Variants of a minibinder designed against a Phocaeicola DUF4440 domain-containing protein

The starting design was a 65-residue minibinder that laid one strand alongside a strand of its target, a DUF4440 domain-containing protein from Phocaeicola, and rested two helices on the neighbouring surface. Every structure and binding outcome described here was computed, and none was measured.

Target sequence: MKKLKFILLLTVLLTTFSCQSGKQKVQSKEEKSINEFVAHLTEVDTVLITNLINQFMEYAKNGQLESAAAMLYKADSADVWNEPIQLDNNELHQVAKMMESFPVLSYKIDYIKFYTPVKNEVKCTIVMQKGESGTPIATSSWYFKLMNYLGGWRLCMMN

Starting binder sequence: SAEFKRLIKEARRAVRIFNGLDPDDESDESDDDSVVNLPPRISVEFVDMPASMALIRRIIRKLLA

Co-folded model of the target and the binder:
């Protein structure tokens, strides 16, 4: 009777210590980098990103589609943590030709969502056509990946 | 109009192809059980008007060309 109660008490104590120890997991290198990234985000970052998006959209609005496409990068498929890769000439021309069918009369930035240095999202709404009253009758939503590499922001294609 | 509804369905299908999605999966606009947030590259919305239908047809041709 005494030994059974003592064993049960020790079992409960061990279980309790295991639960506490399990909650203090050491962060991986990736988790530590993500936490430092989020902790160091400032209003300056949002201003810099907004400037990139505005420059891209002003090129598109003015019909300078090659210049707009030249601003775009893509994630390195070998390792997303590597430096983002600028579009090659063929990819740039394909993007520019596709953009010809999506007139940009006006645009707005709907959101900028931060998750990690390599996984952030921007959504823009594009007005492609307005009716006689000036109300939008054709719109498009454009999504971009936003990546930070060594403190520099880059606007990226979503694949 | 019935023509507009047909064109919108065709345009959304063409957008799903362009985005690399299943062209026949119309549930991609809802929140599903996918843990990975892979938003589409583009999406489109139109008002049922003759002027917008001309643009819809141009976009469909471009996306499928």
């Amino acid at each position: 009777m005494k030994k059974l109660k003592f064993i049960l008490l020790l079992t409960v104590l061990l279980t309790t210590f295991s639960c506490q120890s399990g909650k203090q997991k050491v962060q991986s290198k990736e988790e530590k980098s993500i936490n430092e990234f989020v902790a160091h985000l400032t209003e300056v970052d949002t201003v810099l990103i907004t400037n990139l998006i505005n420059q891209f959209m002003e090129y598109a609005k003015n019909g300078q589609l090659e210049s707009a496409a030249a601003m775009l990068y893509k994630a390195d498929s070998a390792d997303v943590w590597n430096e983002p890769i600028q579009l090659d000439n063929n990819e740039l021309h394909q993007v520019a030709k596709m953009m010809e069918s999506f007139p940009v009369l006006s645009y707005k930035i709907d959101y900028i969502k931060f998750y990690t240095p390599v996984k952030n999202e921007v959504k823009c709404t594009i007005v492609m056509q307005k009716g006689e009253s000036g109300t939008p009758i054709a719109t498009s939503s454009w999504y971009f990946k936003l990546m930070n590499y060594l403190g520099g922001w880059r606007l990226c294609m979503m694949n | 109009s019935a023509e507009f509804k047909r064109l919108i369905k065709e345009a959304r299908r063409a957008v799903r192809i362009f985005n690399g999605l299943d062209p026949d999966d119309e549930s991609d606009e809802s929140d599903d059980d996918s843990v990975v947030n892979l938003p589409p590259r583009i999406s489109v919305e139109f008002v049922d008007m003759p002027a917008s239908m001309a643009l819809i047809r141009r976009i469909i041709r471009k996306l499928l060309a």

The binder's second strand and the following loop formed a ladder of backbone hydrogen bonds, pairing Arg41, Ser43, Glu45 and Val47 with target Tyr143, Ser141, Thr139 and Ile137, respectively. Beside this ladder, binder Ile42, Ile59 and Leu63 gathered around target Phe102. Phe18, in the binder's first helix, leaned on target Met98, while Ala51 and Leu55, in its second, met target Gln129. Each mutant was built from and compared with the best binder up to that point, called the working design. All mutations were in the binder.

Scoring Ile42Met suggested much better binding to the target. In the second strand, methionine lay against target Phe102 and Trp142, as isoleucine had, and binder Pro40 gained a contact with target Tyr143. Since the partners of position 42 were unchanged, the benefit may have come from fit: a longer, unbranched side chain can adapt more freely to aromatic rings. This mutant became the working design.

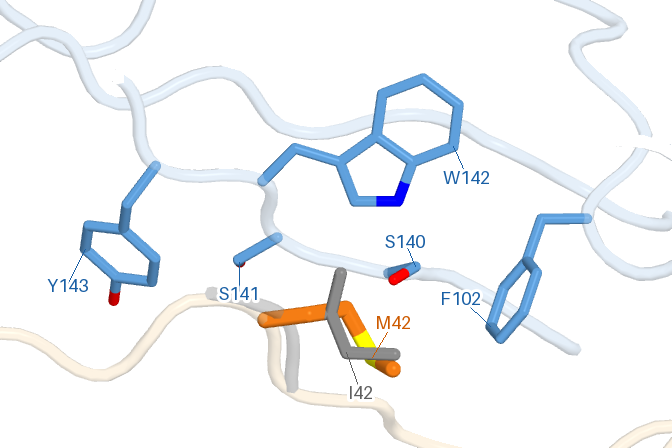
Ile42Met beside target Phe102 and Trp142, with the old side chain in gray, the new one in orange and target residues in blue. In every panel, a dashed line is a polar contact in that particular model; the text goes by what most predictions agree on, which may be fewer bonds.

In the Ser43Ile mutant, the binder's predicted hold on the target was far weaker. This strand position kept its backbone pairing with target Ser141 but lost a hydrogen bond to target Ser140. Binder Pro39 and Pro40 also left target Glu121, Met158 and Tyr143, while binder Phe18 reached target Gln94 and Lys97. The bulkier residue may have altered how the strand sat in this sequence context. Ser43 was retained.

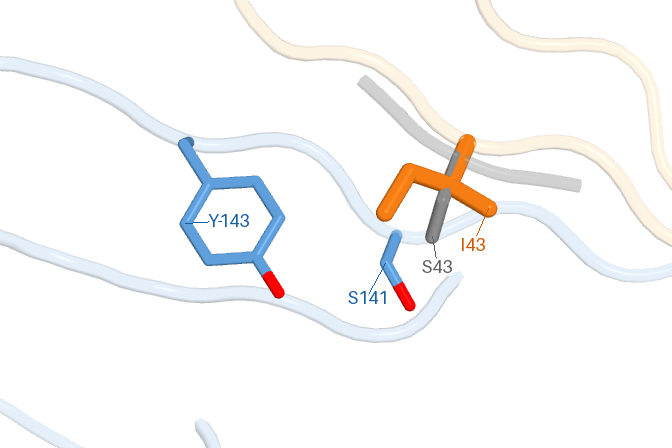
Ser43Ile with target Ser141 and Tyr143.

According to the prediction, Val47Asp made the binder much worse at holding the target. The loop residue still paired with and touched target Ile137, and at target Gln129 a contact from binder Leu55 gave way to a hydrogen bond from binder Ser52. A plausible cost was placing a carboxylate, which prefers water, against a hydrophobic side chain. The mutation was set aside.

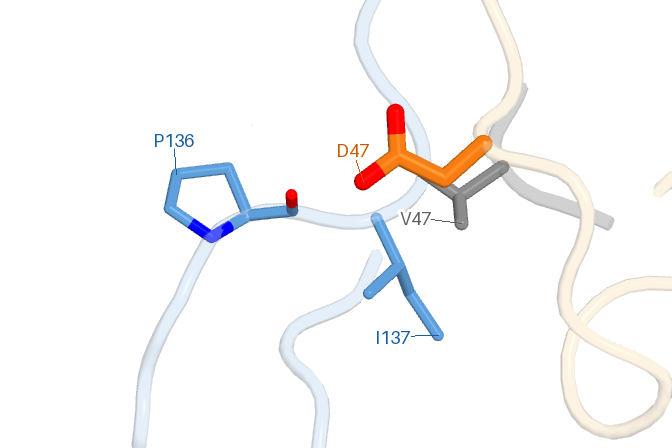
Val47Asp with target Pro136 and Ile137.

Next to the working design, the mutant combining Ser43Ile, Val47Ser and Met53Glu was predicted to bind far worse. The strand slipped by two residues, so that position 43 paired with target Tyr143 instead of Ser141, and position 47 with target Thr139 instead of Ile137. Position 53, in the second helix, had no consistent partner before or after. Isoleucine meeting an aromatic ring and serine finding a polar partner may have encouraged the slip, although the effects could not be separated. None of the three was adopted from this mutant.

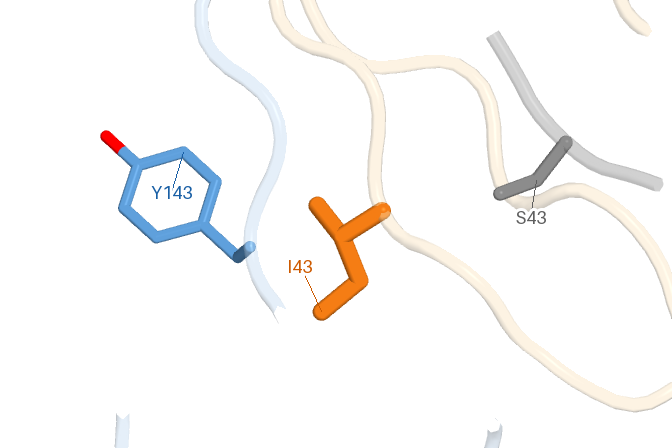
Ser43Ile near target Tyr143, with the old binder superimposed on the new pose.

With Ala51Leu in place, predicted binding fell sharply. Alanine, early in the second helix, had hydrogen-bonded through its backbone to target Gln129, whereas the mutant could not be placed reliably on the target. A large hydrophobic side chain may be unsuitable here, but there were no dependable new contacts to show why. The working design kept alanine.

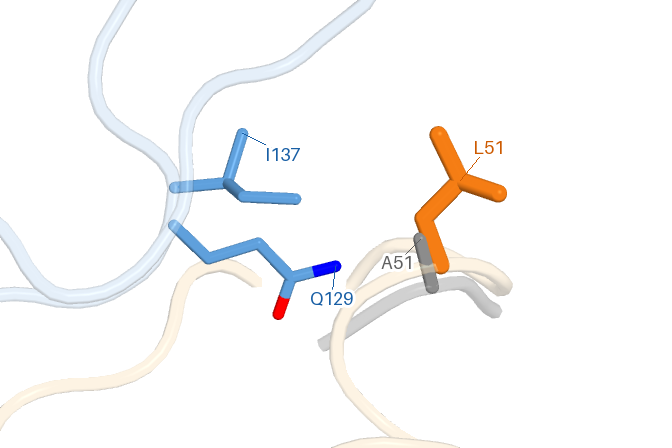
Ala51Leu with target Gln129 and Ile137.

Scoring Leu55Phe suggested much poorer binding. From the second helix, leucine had touched target Met128 and Gln129; phenylalanine kept both and added target Pro103 and Ala138. Contacts were also lost at binder Pro39 and Pro40 and gained at binder Phe18. The rigid ring may have nudged the helix out of its preferred position despite reaching more of the target, and Leu55 stayed.

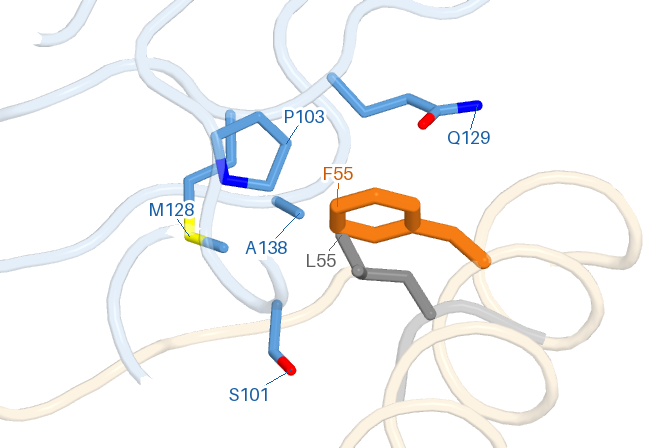
Leu55Phe among target Pro103, Met128, Gln129 and Ala138.

In the mutant carrying Phe18Tyr, Ile59Gly and Lys62Gln, the modelled hold on the target was far weaker. Previously, binder Phe18 had rested on target Met98, binder Ile59 on target Ser101, Phe102 and Met128, and binder Lys62 on target Met98 and Ser101, with a hydrogen bond to the backbone of target Lys97. No trustworthy arrangement emerged for the mutant. Glycine removes hydrophobic bulk and tends to destabilize helices, making it a reasonable suspect, but any of the three could have contributed. All were discarded.

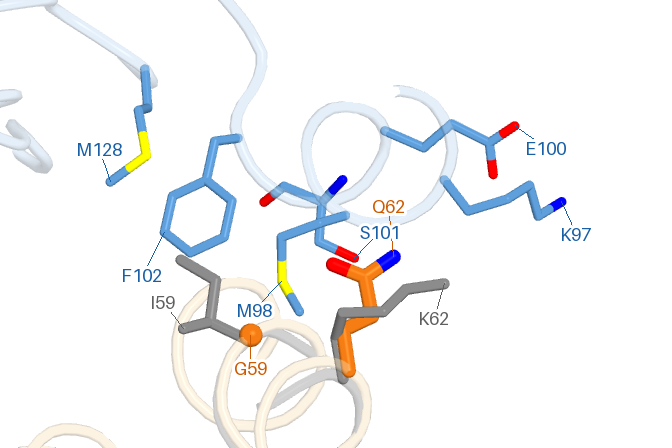
Lys62Gln and Ile59Gly near target Lys97, Met98, Ser101 and Phe102, with the mutant superimposed on the earlier pose.

According to the prediction, Arg41Gly, Ser43Ile and Ala51Glu together made the binder better at holding the target. The three positions kept their backbone bonds to target Tyr143, Ser141 and Gln129, respectively. Glycine gave up arginine's contacts with target Met158 and Asn159, and position 43 again lost its bond to target Ser140. The shifts at binder Phe18, Pro39 and Pro40 matched those seen with Ser43Ile alone, so the contacts did not explain the opposite outcome. Gly41, Glu51 or both presumably offset or accommodated the isoleucine. All three mutations entered the working design.

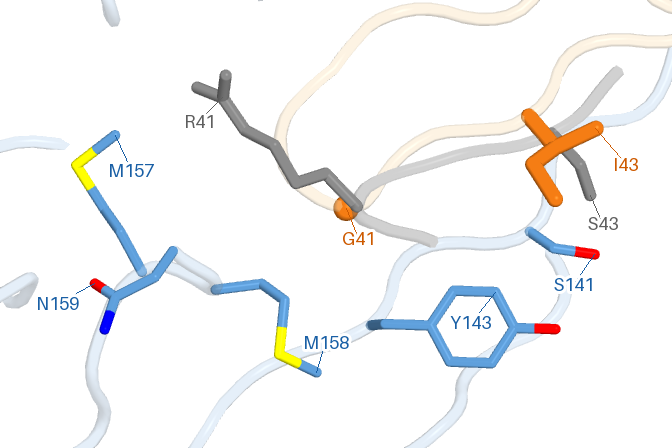
Arg41Gly and Ser43Ile with target Ser141, Tyr143, Met158 and Asn159.

With Ile59Asp in place, computed binding dropped steeply. Isoleucine had brought the second helix against target Ser101 and Phe102, and with aspartate the binder's position became uncertain. Burying a charge beside an aromatic face is generally costly. Together with the earlier mutant containing Ile59Gly, this suggested a need for hydrophobic bulk here, and Ile59 was kept.

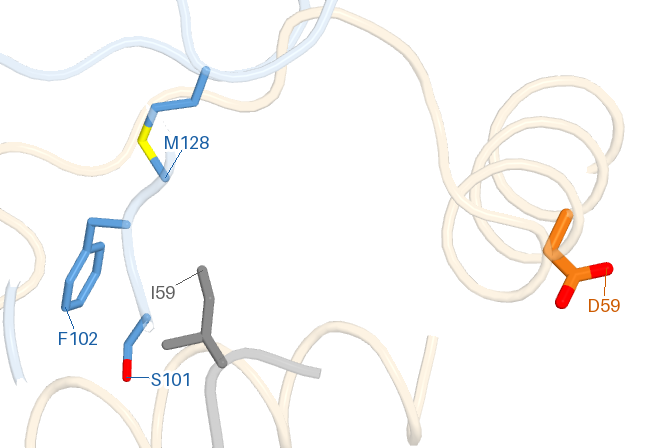
Ile59Asp near target Ser101, Phe102 and Met128, with the mutant overlaid on the earlier pose.

Scoring Pro40Gly suggested better binding to the target. In the loop before the second strand, proline had by now been lying against target Met158 and Asn159. Glycine exchanged those contacts for a backbone hydrogen bond to target Trp142. Removing the proline ring frees the backbone and restores an amide hydrogen, either of which could have allowed that bond. Gly40 was carried forward.

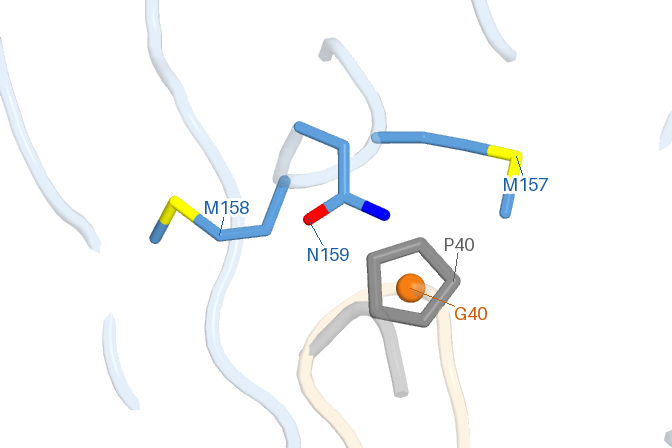
Pro40Gly with target Met157, Met158 and Asn159.

In the mutant with Gly40Tyr, Val47Leu and Ala65Thr, the binder's hold was predicted to be weaker. Tyrosine preserved the bond to target Trp142 and added contacts with target Val95, Met98 and Met157. Leucine kept valine's interactions with target Ile137, and the binder's terminal residue still only grazed target Lys97. Elsewhere, binder Glu51 lost its bond to target Gln129, perhaps reflecting an adjustment to the added bulk. No single mutation could be blamed, and none was kept.

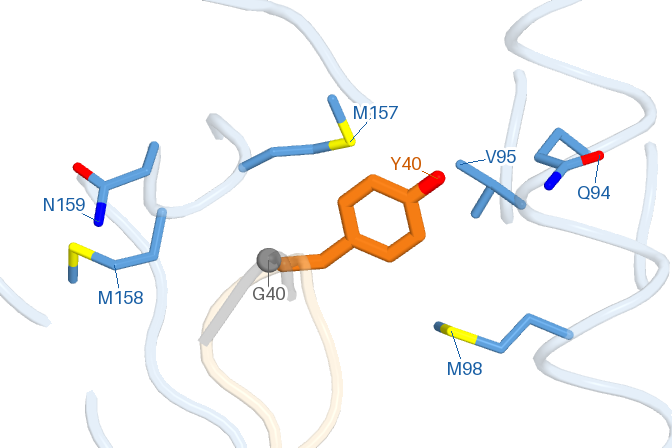
Gly40Tyr with target Val95, Met98 and Met157.

Compared with the working design, the Leu55Ile mutant was expected to bind far worse. Isoleucine maintained the contact with target Gln129 and added target Ile137, but the bond from binder Glu51 to target Gln129 disappeared. Branching close to the backbone may have disturbed the start of the helix. Leu55 remained; as with phenylalanine, hydrophobicity seemed insufficient without leucine's shape.

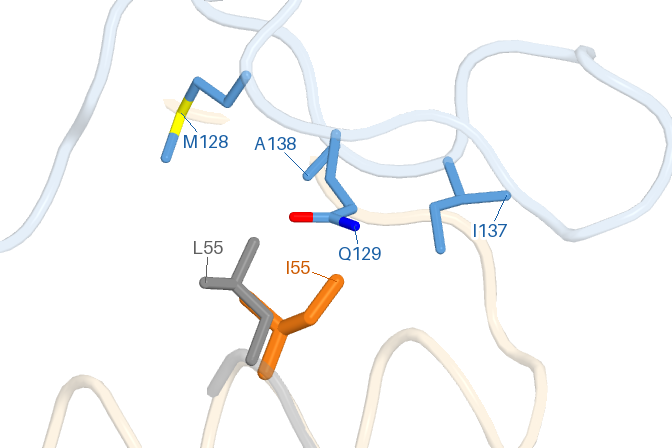
Leu55Ile among target Met128, Gln129, Ile137 and Ala138.

With Glu51Ile in place, predicted binding fell substantially. Glutamate had touched target Ile137 and bonded through its backbone to target Gln129, although it lay near the like charge of target Glu132. Isoleucine removed that repulsion and touched both partners, but lost the hydrogen bond. Binder Gly40 also lost its bond to target Trp142, and binder Met49 left target Ile137. Echoing Ala51Leu, this suggested that bulky hydrophobic residues seat poorly here. Glu51 was retained.

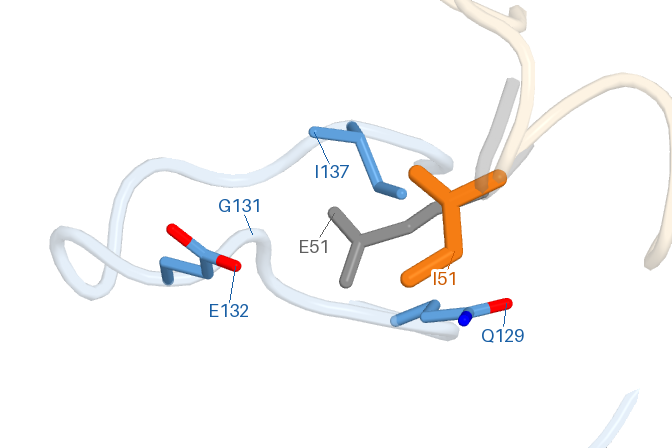
Glu51Ile with target Gln129, Gly131, Glu132 and Ile137.

Scoring Ala65Pro suggested essentially unchanged binding. The terminal alanine had only brushed target Lys97, and proline had no lasting contact, while binder Lys62 gained a hydrogen bond to the backbone of target Glu100. The chain end probably contributed little to the interface, and the working design was left as it was.

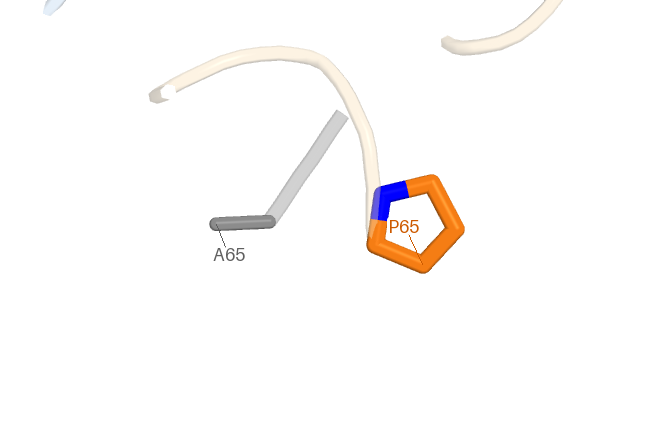
Ala65Pro, with no target residue near enough to be drawn.

In the Met42Leu mutant, the computed hold on the target was weaker. Methionine in the working design reached target Met98, Phe102, Ser140 and Trp142, of which leucine kept only Met98 and Trp142. Binder Glu51 also traded its bond to target Gln129 for contacts with target Gly131 and Glu132. Both branched residues tried at position 42 had thus fared worse, supporting the inference that reach and flexibility mattered. Met42 stayed.

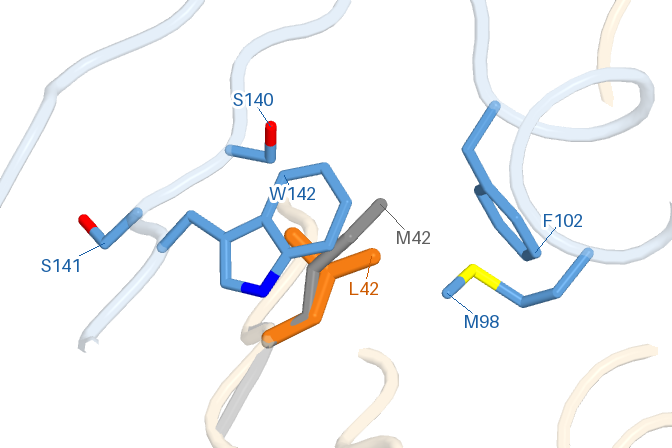
Met42Leu among target Met98, Phe102, Ser140 and Trp142.

According to the prediction, Val47Ala left the binder about as good at holding the target as before. Alanine preserved both the backbone pairing and the packing with target Ile137. Valine's full bulk therefore appeared dispensable, pointing to charge or polarity as the earlier difficulty with aspartate. With no clear gain, Val47 was kept.

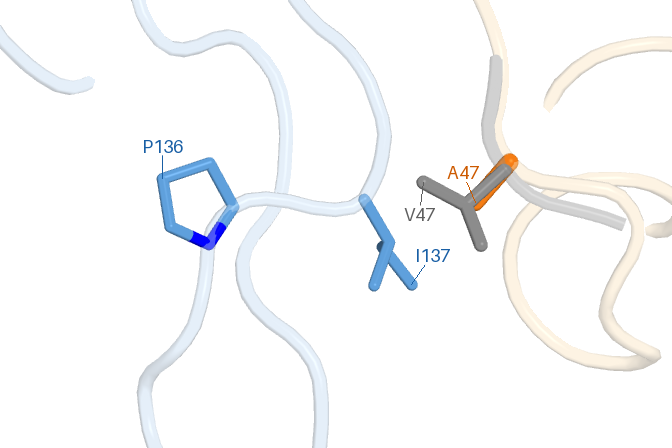
Val47Ala with target Pro136 and Ile137.

Next to the working design, the mutant bearing Val15Tyr, Phe18Glu and Val44Trp was predicted to bind much worse. In the binder's first helix, Val15 had lightly touched target Phe102, and Phe18 had covered target Gln94, Lys97 and Met98. In its second strand, Val44 had nestled against target Phe102, Met128 and Ser140. The mutant had no reliable placement. Crowding by two large rings, or a charge replacing Phe18, could have been responsible, and all three mutations were rejected.

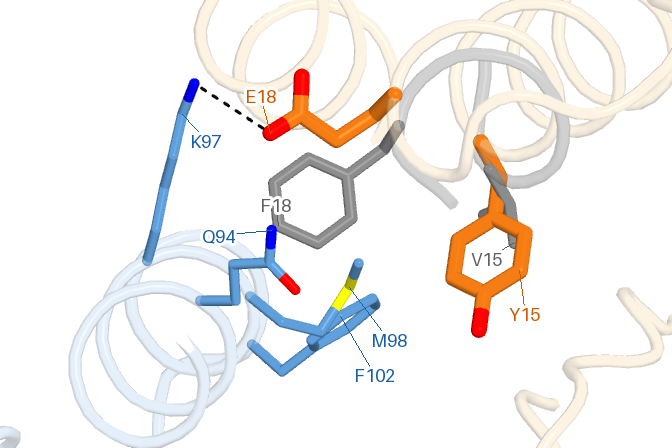
Phe18Glu and Val15Tyr with target Gln94, Lys97, Met98 and Phe102.

The best design overall was the Pro40Gly mutant, which also carried Arg41Gly, Ile42Met, Ser43Ile and Ala51Glu. It was predicted to bind far better than the starting design, and its interface was modelled with confidence.

Final binder sequence: SAEFKRLIKEARRAVRIFNGLDPDDESDESDDDSVVNLPGGMIVEFVDMPESMALIRRIIRKLLA

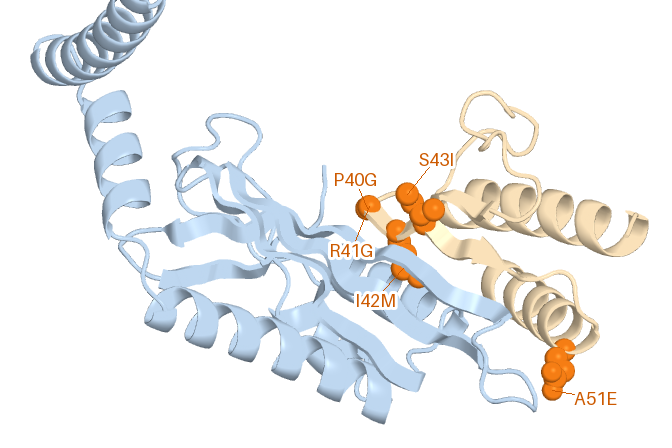
The whole final complex, with the target in pale blue, the binder in pale orange and side chains that differ from the start as orange spheres.

Taken together, the predictions favored a binder whose positions 41, 43, 45 and 47 paired in register with the target strand from Tyr143 to Ile137, and whose hydrophobic side chains covered target Met98, Phe102 and Met128. That cover came from binder Phe18, Leu38, Met42, Val44, Ile59 and Leu63, with single mutations directly supporting flexible methionine at 42 and nonpolar isoleucine at 59. The predictions also favored glycine at binder position 40, a small nonpolar residue at 47, leucine at 55, and a backbone hydrogen bond from position 51 to target Gln129. Binder Gly41, Ile43 and Glu51 were an improvement as a set, whereas position 65 appeared to matter little. The changes to avoid, by these predictions, were aspartate at 47 or 59, bulky hydrophobic residues at 51, phenylalanine or isoleucine at 55, and isoleucine at 43 without its accompanying mutations.